Student: What is the target, and where does the binder sit on it?

Tutor: It is the UPF0235 protein DSZ28_01075 from Gammaproteobacteria, possibly just one domain of it. The binder, a nanobody, is modelled against a site made of helices, strands and adjoining loops. Nothing here is measured: all structures and effects on binding are computed.

Student: Here are the sequences, numbered sequentially along each chain, with no antibody scheme.

Target: MTSLRIKVVPGASRSEIAGWLNDRLKVRVAAVPENGKANRAVEDLLSKALGISSRQVHITAGTQSPRKTVEIEGLSLLDIKNQLGANNT

Starting nanobody: QVQLQESGGGLVQAGGSLRLSCAASGSISSLHLLGWYRQAPGKEREFVAGILYNGSARYADSVKGRFTISRDNDTVYLQMNSLKPEDTAVYYCAALVRIRPGGIAFTDYWGQGTQVTVSS

Substitutions are always in the binder, and the parent is the best design so far. After H32V/R58L/I104W, does predicted binding go down?

Tutor: Yes, sharply, and no reliable pose emerges. In the parent, the binder's His32, Arg58 and Ile104 hydrogen-bond to the target backbone at Ala49, Leu50 and Ile17, respectively. Valine and leucine cannot make side-chain hydrogen bonds, and tryptophan may crowd the space by the target's Leu84. Any of these could be responsible.

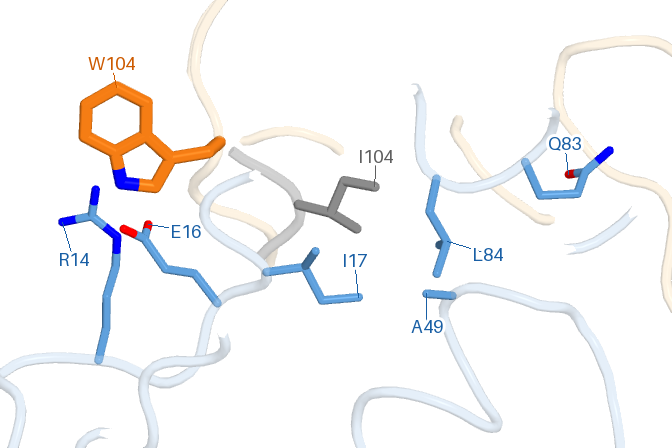
I104W overlaid on the parent's pose near target Ile17 and Leu84, with the old side chain gray, the new one orange and target residues blue. The close-ups each come from a single predicted structure, whose polar contacts are dashed; the text goes by what most predictions agree on, which may be fewer bonds.

Student: Does I28T/L34M/L52F reduce the expected affinity?

Tutor: Yes, greatly, leaving the placement uncertain. The binder's Ile28 and Leu34 in CDR1 have no stable contacts, while Leu52 in CDR2 rests against the target's Leu50. A ring may fit poorly there, though the other substitutions could disturb CDR1.

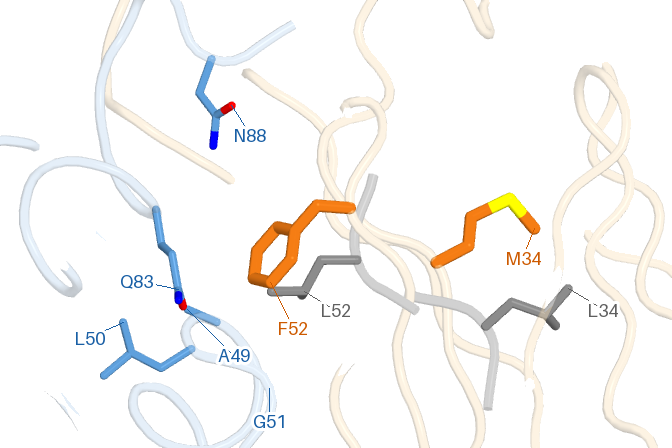
L52F and L34M with target Ala49, Leu50, Gly51 and Gln83.

Student: What is the expected outcome of R100S?

Tutor: Likely much weaker binding, with no trustworthy pose. The binder's Arg100 in CDR3 lies near the target's Arg14, so serine should relieve charge repulsion. The contacts do not explain the loss.

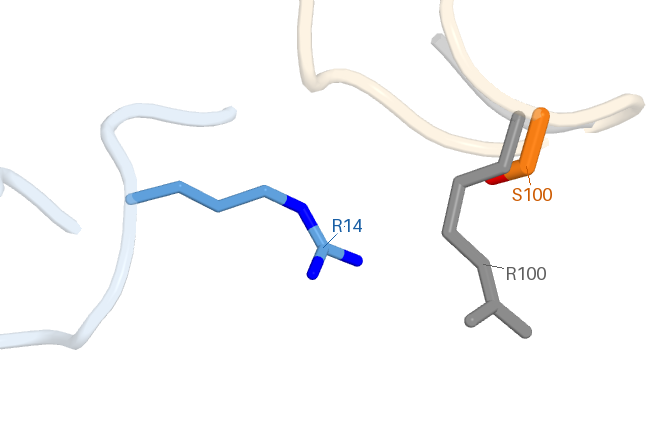
R100S overlaid on the parent's pose beside target Arg14.

Student: How does G103T stack up against the parent?

Tutor: Ahead in predicted binding, so it becomes the parent. Gly103 in CDR3 only grazes the target's Ile17, and threonine finds no lasting partner. Direct contacts cannot account for the gain, but replacing flexible glycine may steady the loop.

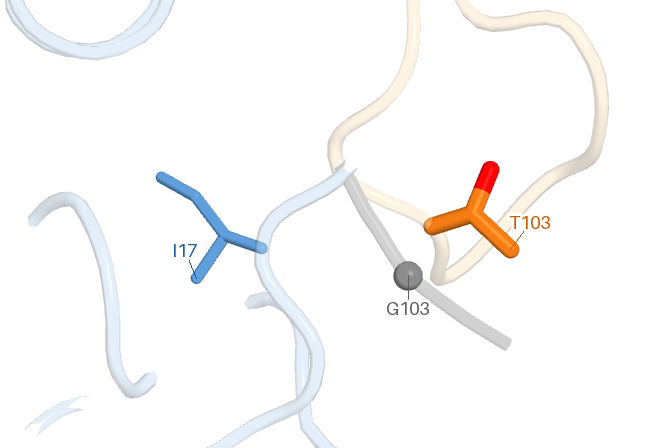
G103T beside target Ile17.

Student: With R100F, does modelled binding drop?

Tutor: Yes, steeply, and the pose becomes unreliable. The binder's Arg100 has no persistent contact in this parent, so no lost interaction explains it. An exposed aromatic ring may suit this loop poorly.

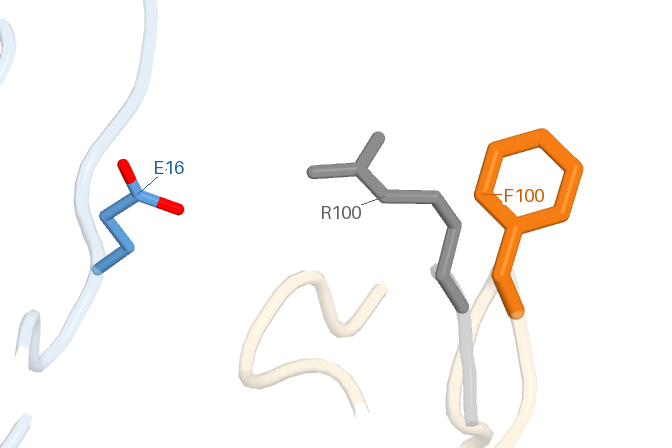
R100F overlaid on the parent's pose near target Glu16.

Student: Does R58H/R98Q/I99E lower the predicted affinity?

Tutor: Yes, by a lot, with no dependable pose. Histidine may be too short to keep the bond from the binder's Arg58 to the target's Leu50 backbone. In CDR3, Arg98 has no stable partner, while Ile99 leans on the target's Arg14. Glutamate could in principle pair with that arginine, but the combination shows no benefit.

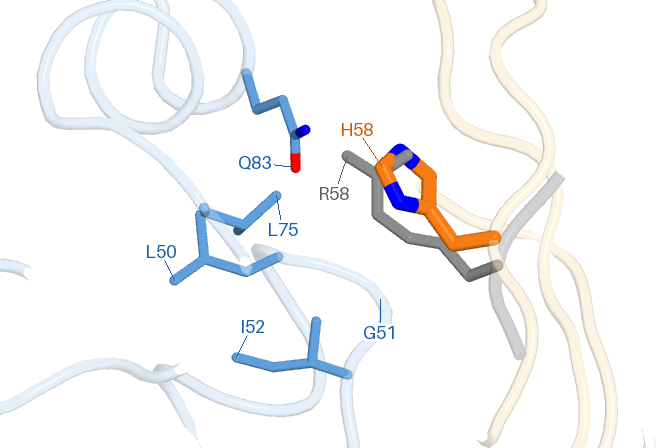
R58H with target Leu50, Gly51, Ile52 and Leu75.

Student: Give me the expected result for L33P/L52M/F106H.

Tutor: Binding is likely far poorer, and the placement is unresolved. The binder's Leu33 and Leu52 only brush the target around Gly51, but Phe106 in CDR3 covers the target's Leu45, Lys48 and Ala49. Polar histidine may suit that helical surface less well, and proline may distort CDR1.

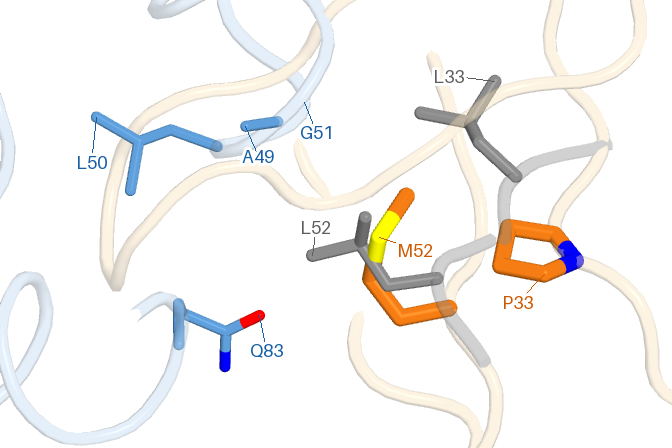
L52M and L33P overlaid on the parent's pose near target Ala49, Leu50, Gly51 and Gln83.

Student: How does L96I/F106L compare with the parent?

Tutor: Far behind, as predicted here. The binder's Leu96 in CDR3 lies against the target's Lys48, which isoleucine scarcely reaches. Leu106 keeps only Ala49 of phenylalanine's partners, and the binder's Ile99 leaves the target's Arg14. Thinner coverage of the helix is a plausible cause, though neither substitution is isolated.

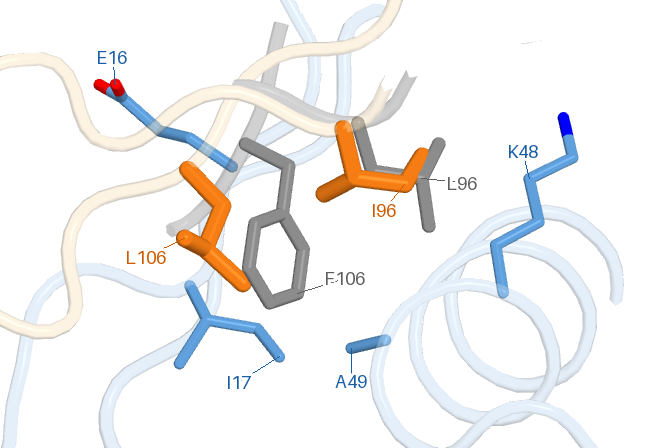
F106L and L96I near target Lys48 and Ala49, with the old binder overlaid on the new pose.

Student: After Y53I/N54R/L96P, does computed binding fall?

Tutor: Yes, heavily, and no convincing pose remains. Tyr53 and Asn54 in CDR2 only skim the target near Gln83. Proline at binder position 96 removes the leucine lying against the target's Lys48 and may bend the base of CDR3, but the blame cannot be assigned.

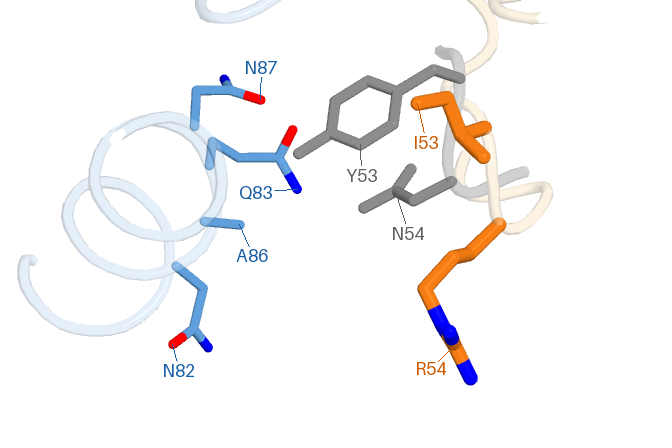
Y53I and N54R overlaid on the parent's pose near target Asn82 and Gln83.

Student: Does L52F alone reduce the expected affinity?

Tutor: Yes, greatly. Where leucine makes glancing contacts, phenylalanine presses against the target's Leu50, Gly51 and Gln83. Yet the binder's Phe106 loses the target's Lys48. The ring may gain local contact at the expense of the fit elsewhere.

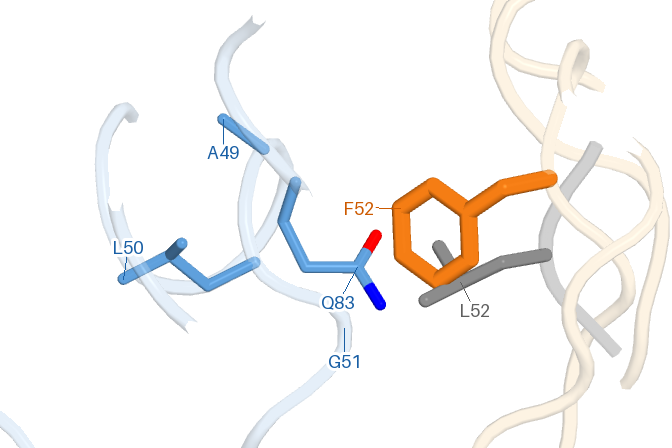
L52F with target Ala49, Leu50, Gly51 and Gln83.

Student: What outcome is expected for L33F/L52F?

Tutor: Likely much worse binding. The binder's Phe33 reaches the target's Lys48 and Phe52 meets Gly51, but the pose shifts. In the framework, Glu46 loses its salt bridge to the target's Arg55, and Phe47 leaves the target's Ile52 and Ser53. New contacts, including a salt bridge from the binder's Glu44 to the target's Arg40, apparently do not compensate.

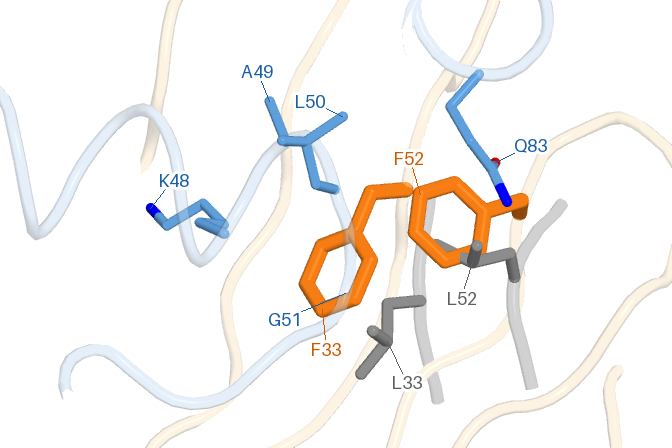
L52F and L33F with target Lys48, Leu50, Gly51 and Gln83.

Student: Where does S56L/L96Q stand against the parent?

Tutor: Behind it in predicted binding. In CDR2, Leu56 just grazes the target's Gln83, where serine had no steady partner. The binder's Gln96 still lies against the target's Lys48, though a polar amide may suit lysine's hydrocarbon stem less well than leucine does.

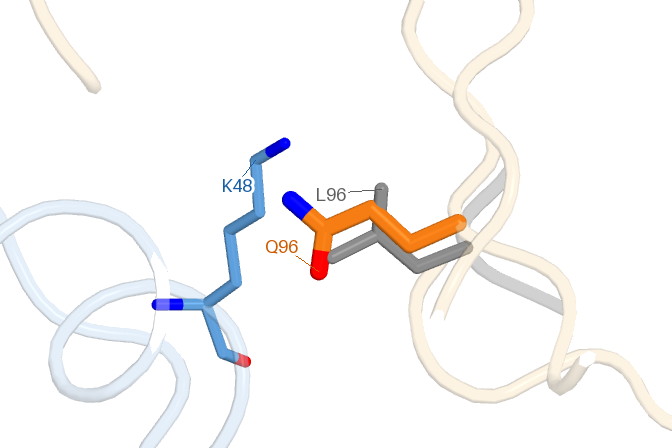
L96Q beside target Lys48.

Student: With R100S on the current parent, does predicted binding go down?

Tutor: No, it stays about level, and the parent is retained. Neither arginine nor serine holds a target contact here. The same substitution fared badly before G103T, so its effect seems to depend on the surrounding loop.

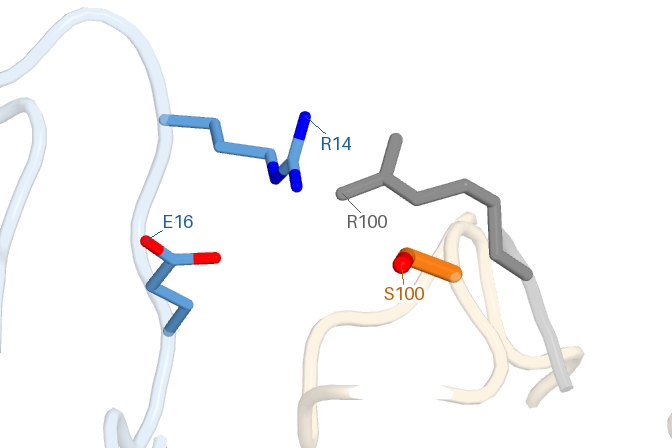
R100S near target Arg14 and Glu16.

Student: Does L96M/R100N/F106M weaken the modelled affinity?

Tutor: Yes, substantially. The binder's Met96 spreads over the target's Leu45, Lys48 and Ala49, formerly covered by Phe106. Met106 moves to the target's Ile17 and Leu84, bonding backbone to backbone with Ile17, and Asn100 finds no partner. The pose shifts and the salt bridge to the target's Arg55 breaks, so this rearrangement of CDR3 appears costly.

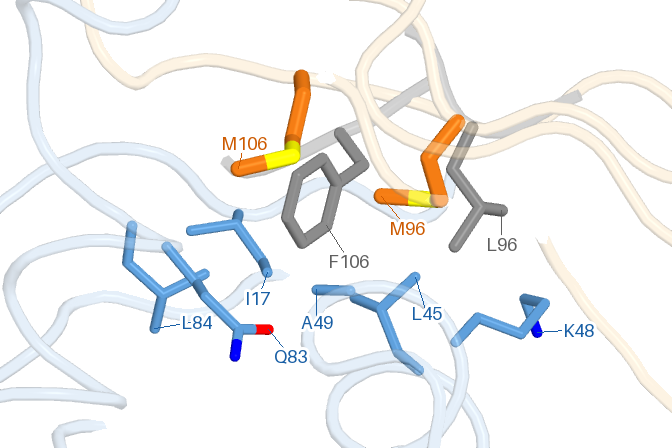
F106M and L96M near target Ile17, Leu45, Lys48, Ala49 and Leu84, with the old binder overlaid on the new pose.

Student: What is the forecast for H32Y/G102V/F106L?

Tutor: Likely improved binding, and this becomes the parent. Compared with histidine, the binder's Tyr32 keeps the hydrogen bond to the target's Ala49 backbone, drops the one to Lys48 and adds one to Gln83. Val102 has no stable contact, and Leu106 retains only the target's Lys48. The target's Glu16 gains a salt bridge from Arg100 and a hydrogen bond from Thr103, while the binder's Ile99 and Ala105 lose contacts. The new polar bonds may explain the gain, but no single substitution can be credited.

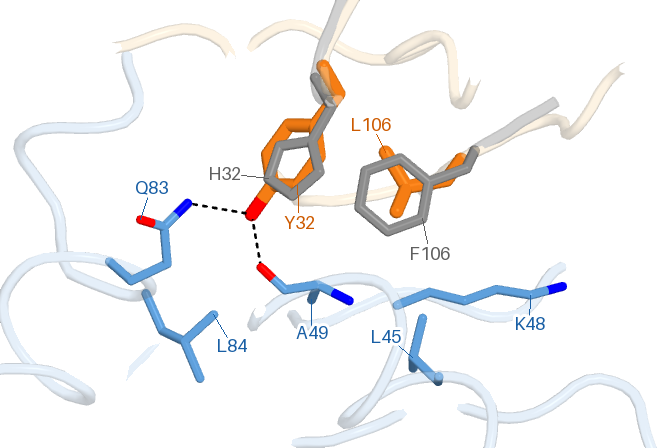
H32Y and F106L with target Leu45, Lys48, Ala49 and Gln83.

Student: How does R58W/R98L measure up?

Tutor: Far behind in the prediction, with no credible pose. The binder's Arg58 bonds to the target's Leu50 backbone, and Arg98 now bonds to the backbone of the target's Asn88. Leucine cannot donate such a bond, and rigid tryptophan probably cannot match arginine's reach.

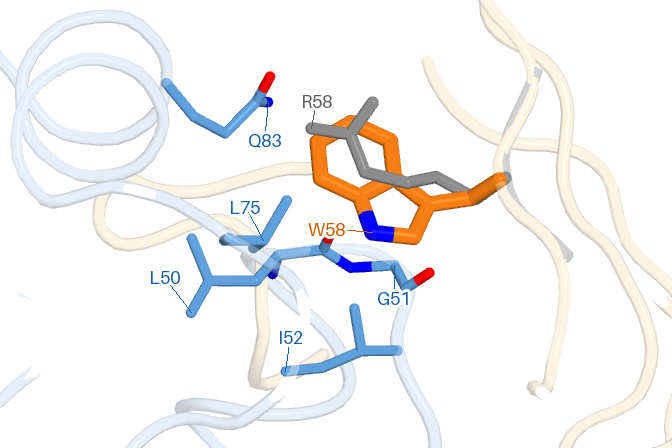
R58W overlaid on the parent's pose near target Leu50, Gly51, Ile52 and Leu75.

Student: After R98Y, does expected binding decline?

Tutor: Yes, steeply. Tyrosine loses arginine's hold on the target's Asn88 and finds no replacement. The binder's Ala105 regains the target's Glu16, but Phe47 leaves the target's Ser53 and Leu106 leaves its Lys48, suggesting that the disturbance spreads across the interface.

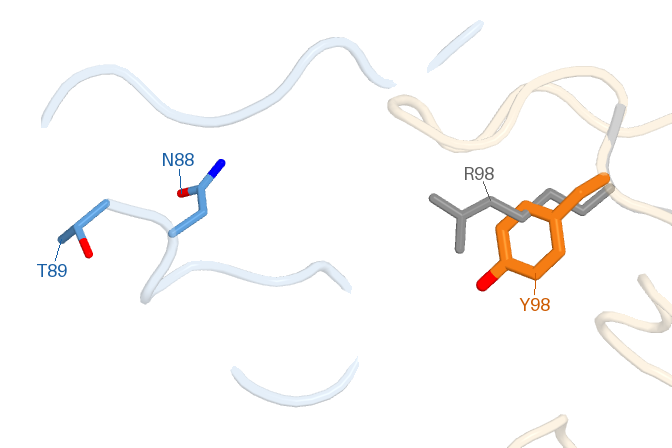
R98Y near target Asn88 and Thr89.

Student: Does L96F/R100S reduce the predicted affinity?

Tutor: No, it raises it, and both substitutions are kept. The binder's Phe96 offers the target's Lys48 a broader nonpolar face than leucine. Ser100 gives up the salt bridge to the target's Glu16 but removes repulsion with Arg14, which the binder's Ala105 now touches. Either substitution could contribute.

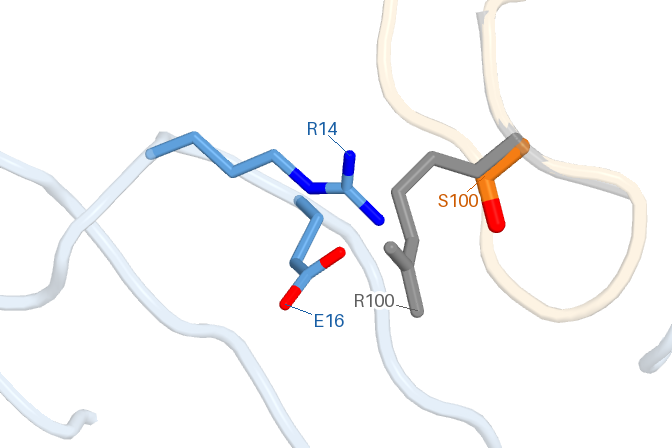
R100S near target Arg14 and Glu16.

Student: Which design is best overall?

Tutor: That one, carrying H32Y/L96F/R100S/G102V/G103T/F106L. It is predicted to bind far better than the start, with a confidently modelled interface.

Final nanobody: QVQLQESGGGLVQAGGSLRLSCAASGSISSLYLLGWYRQAPGKEREFVAGILYNGSARYADSVKGRFTISRDNDTVYLQMNSLKPEDTAVYYCAAFVRISPVTIALTDYWGQGTQVTVSS

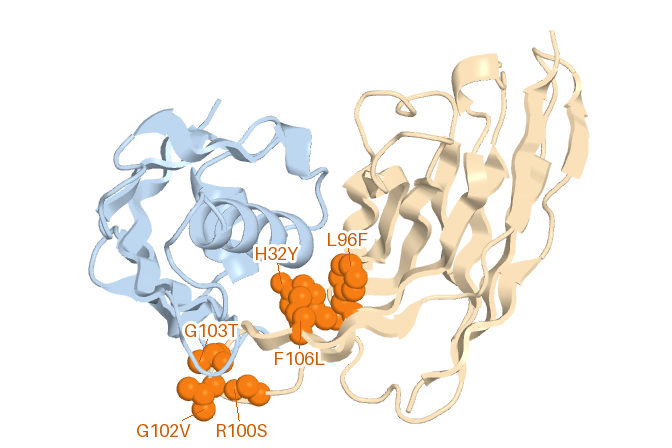
The final complex, with the target pale blue, the binder pale orange and side chains that differ from the start as orange spheres.

Student: What does this target want from a binder?

Tutor: The predictions favor surrounding the target's Lys48 with nonpolar side chains, Phe96 and Leu106, plus the negative charge of Asp108. They favor hydrogen-bond donors with reach: Tyr32 for the target's Ala49 backbone and Gln83, and Arg58 for its Leu50 backbone. Along the target's strand, the binder's Thr103 bonds to Glu16, while Ile104 pairs with the Ile17 backbone and touches Leu84. In the framework, acidic Glu46 meets the target's Arg55, and aromatic Phe47 covers its Gly51, Ile52 and Ser53. Glu46, Phe47 and Asp108 are never varied, so their value is inferred from contacts alone.

The predictions also favor keeping the binder's Leu52 and Arg98, although Arg98 has no clear contact in the final model. Small, polar serine suits position 100 only in some loop contexts. They disfavor phenylalanine at 52 or 100, tyrosine at 98, and combinations that replace Arg58 or shift the pose away from the target's Arg55.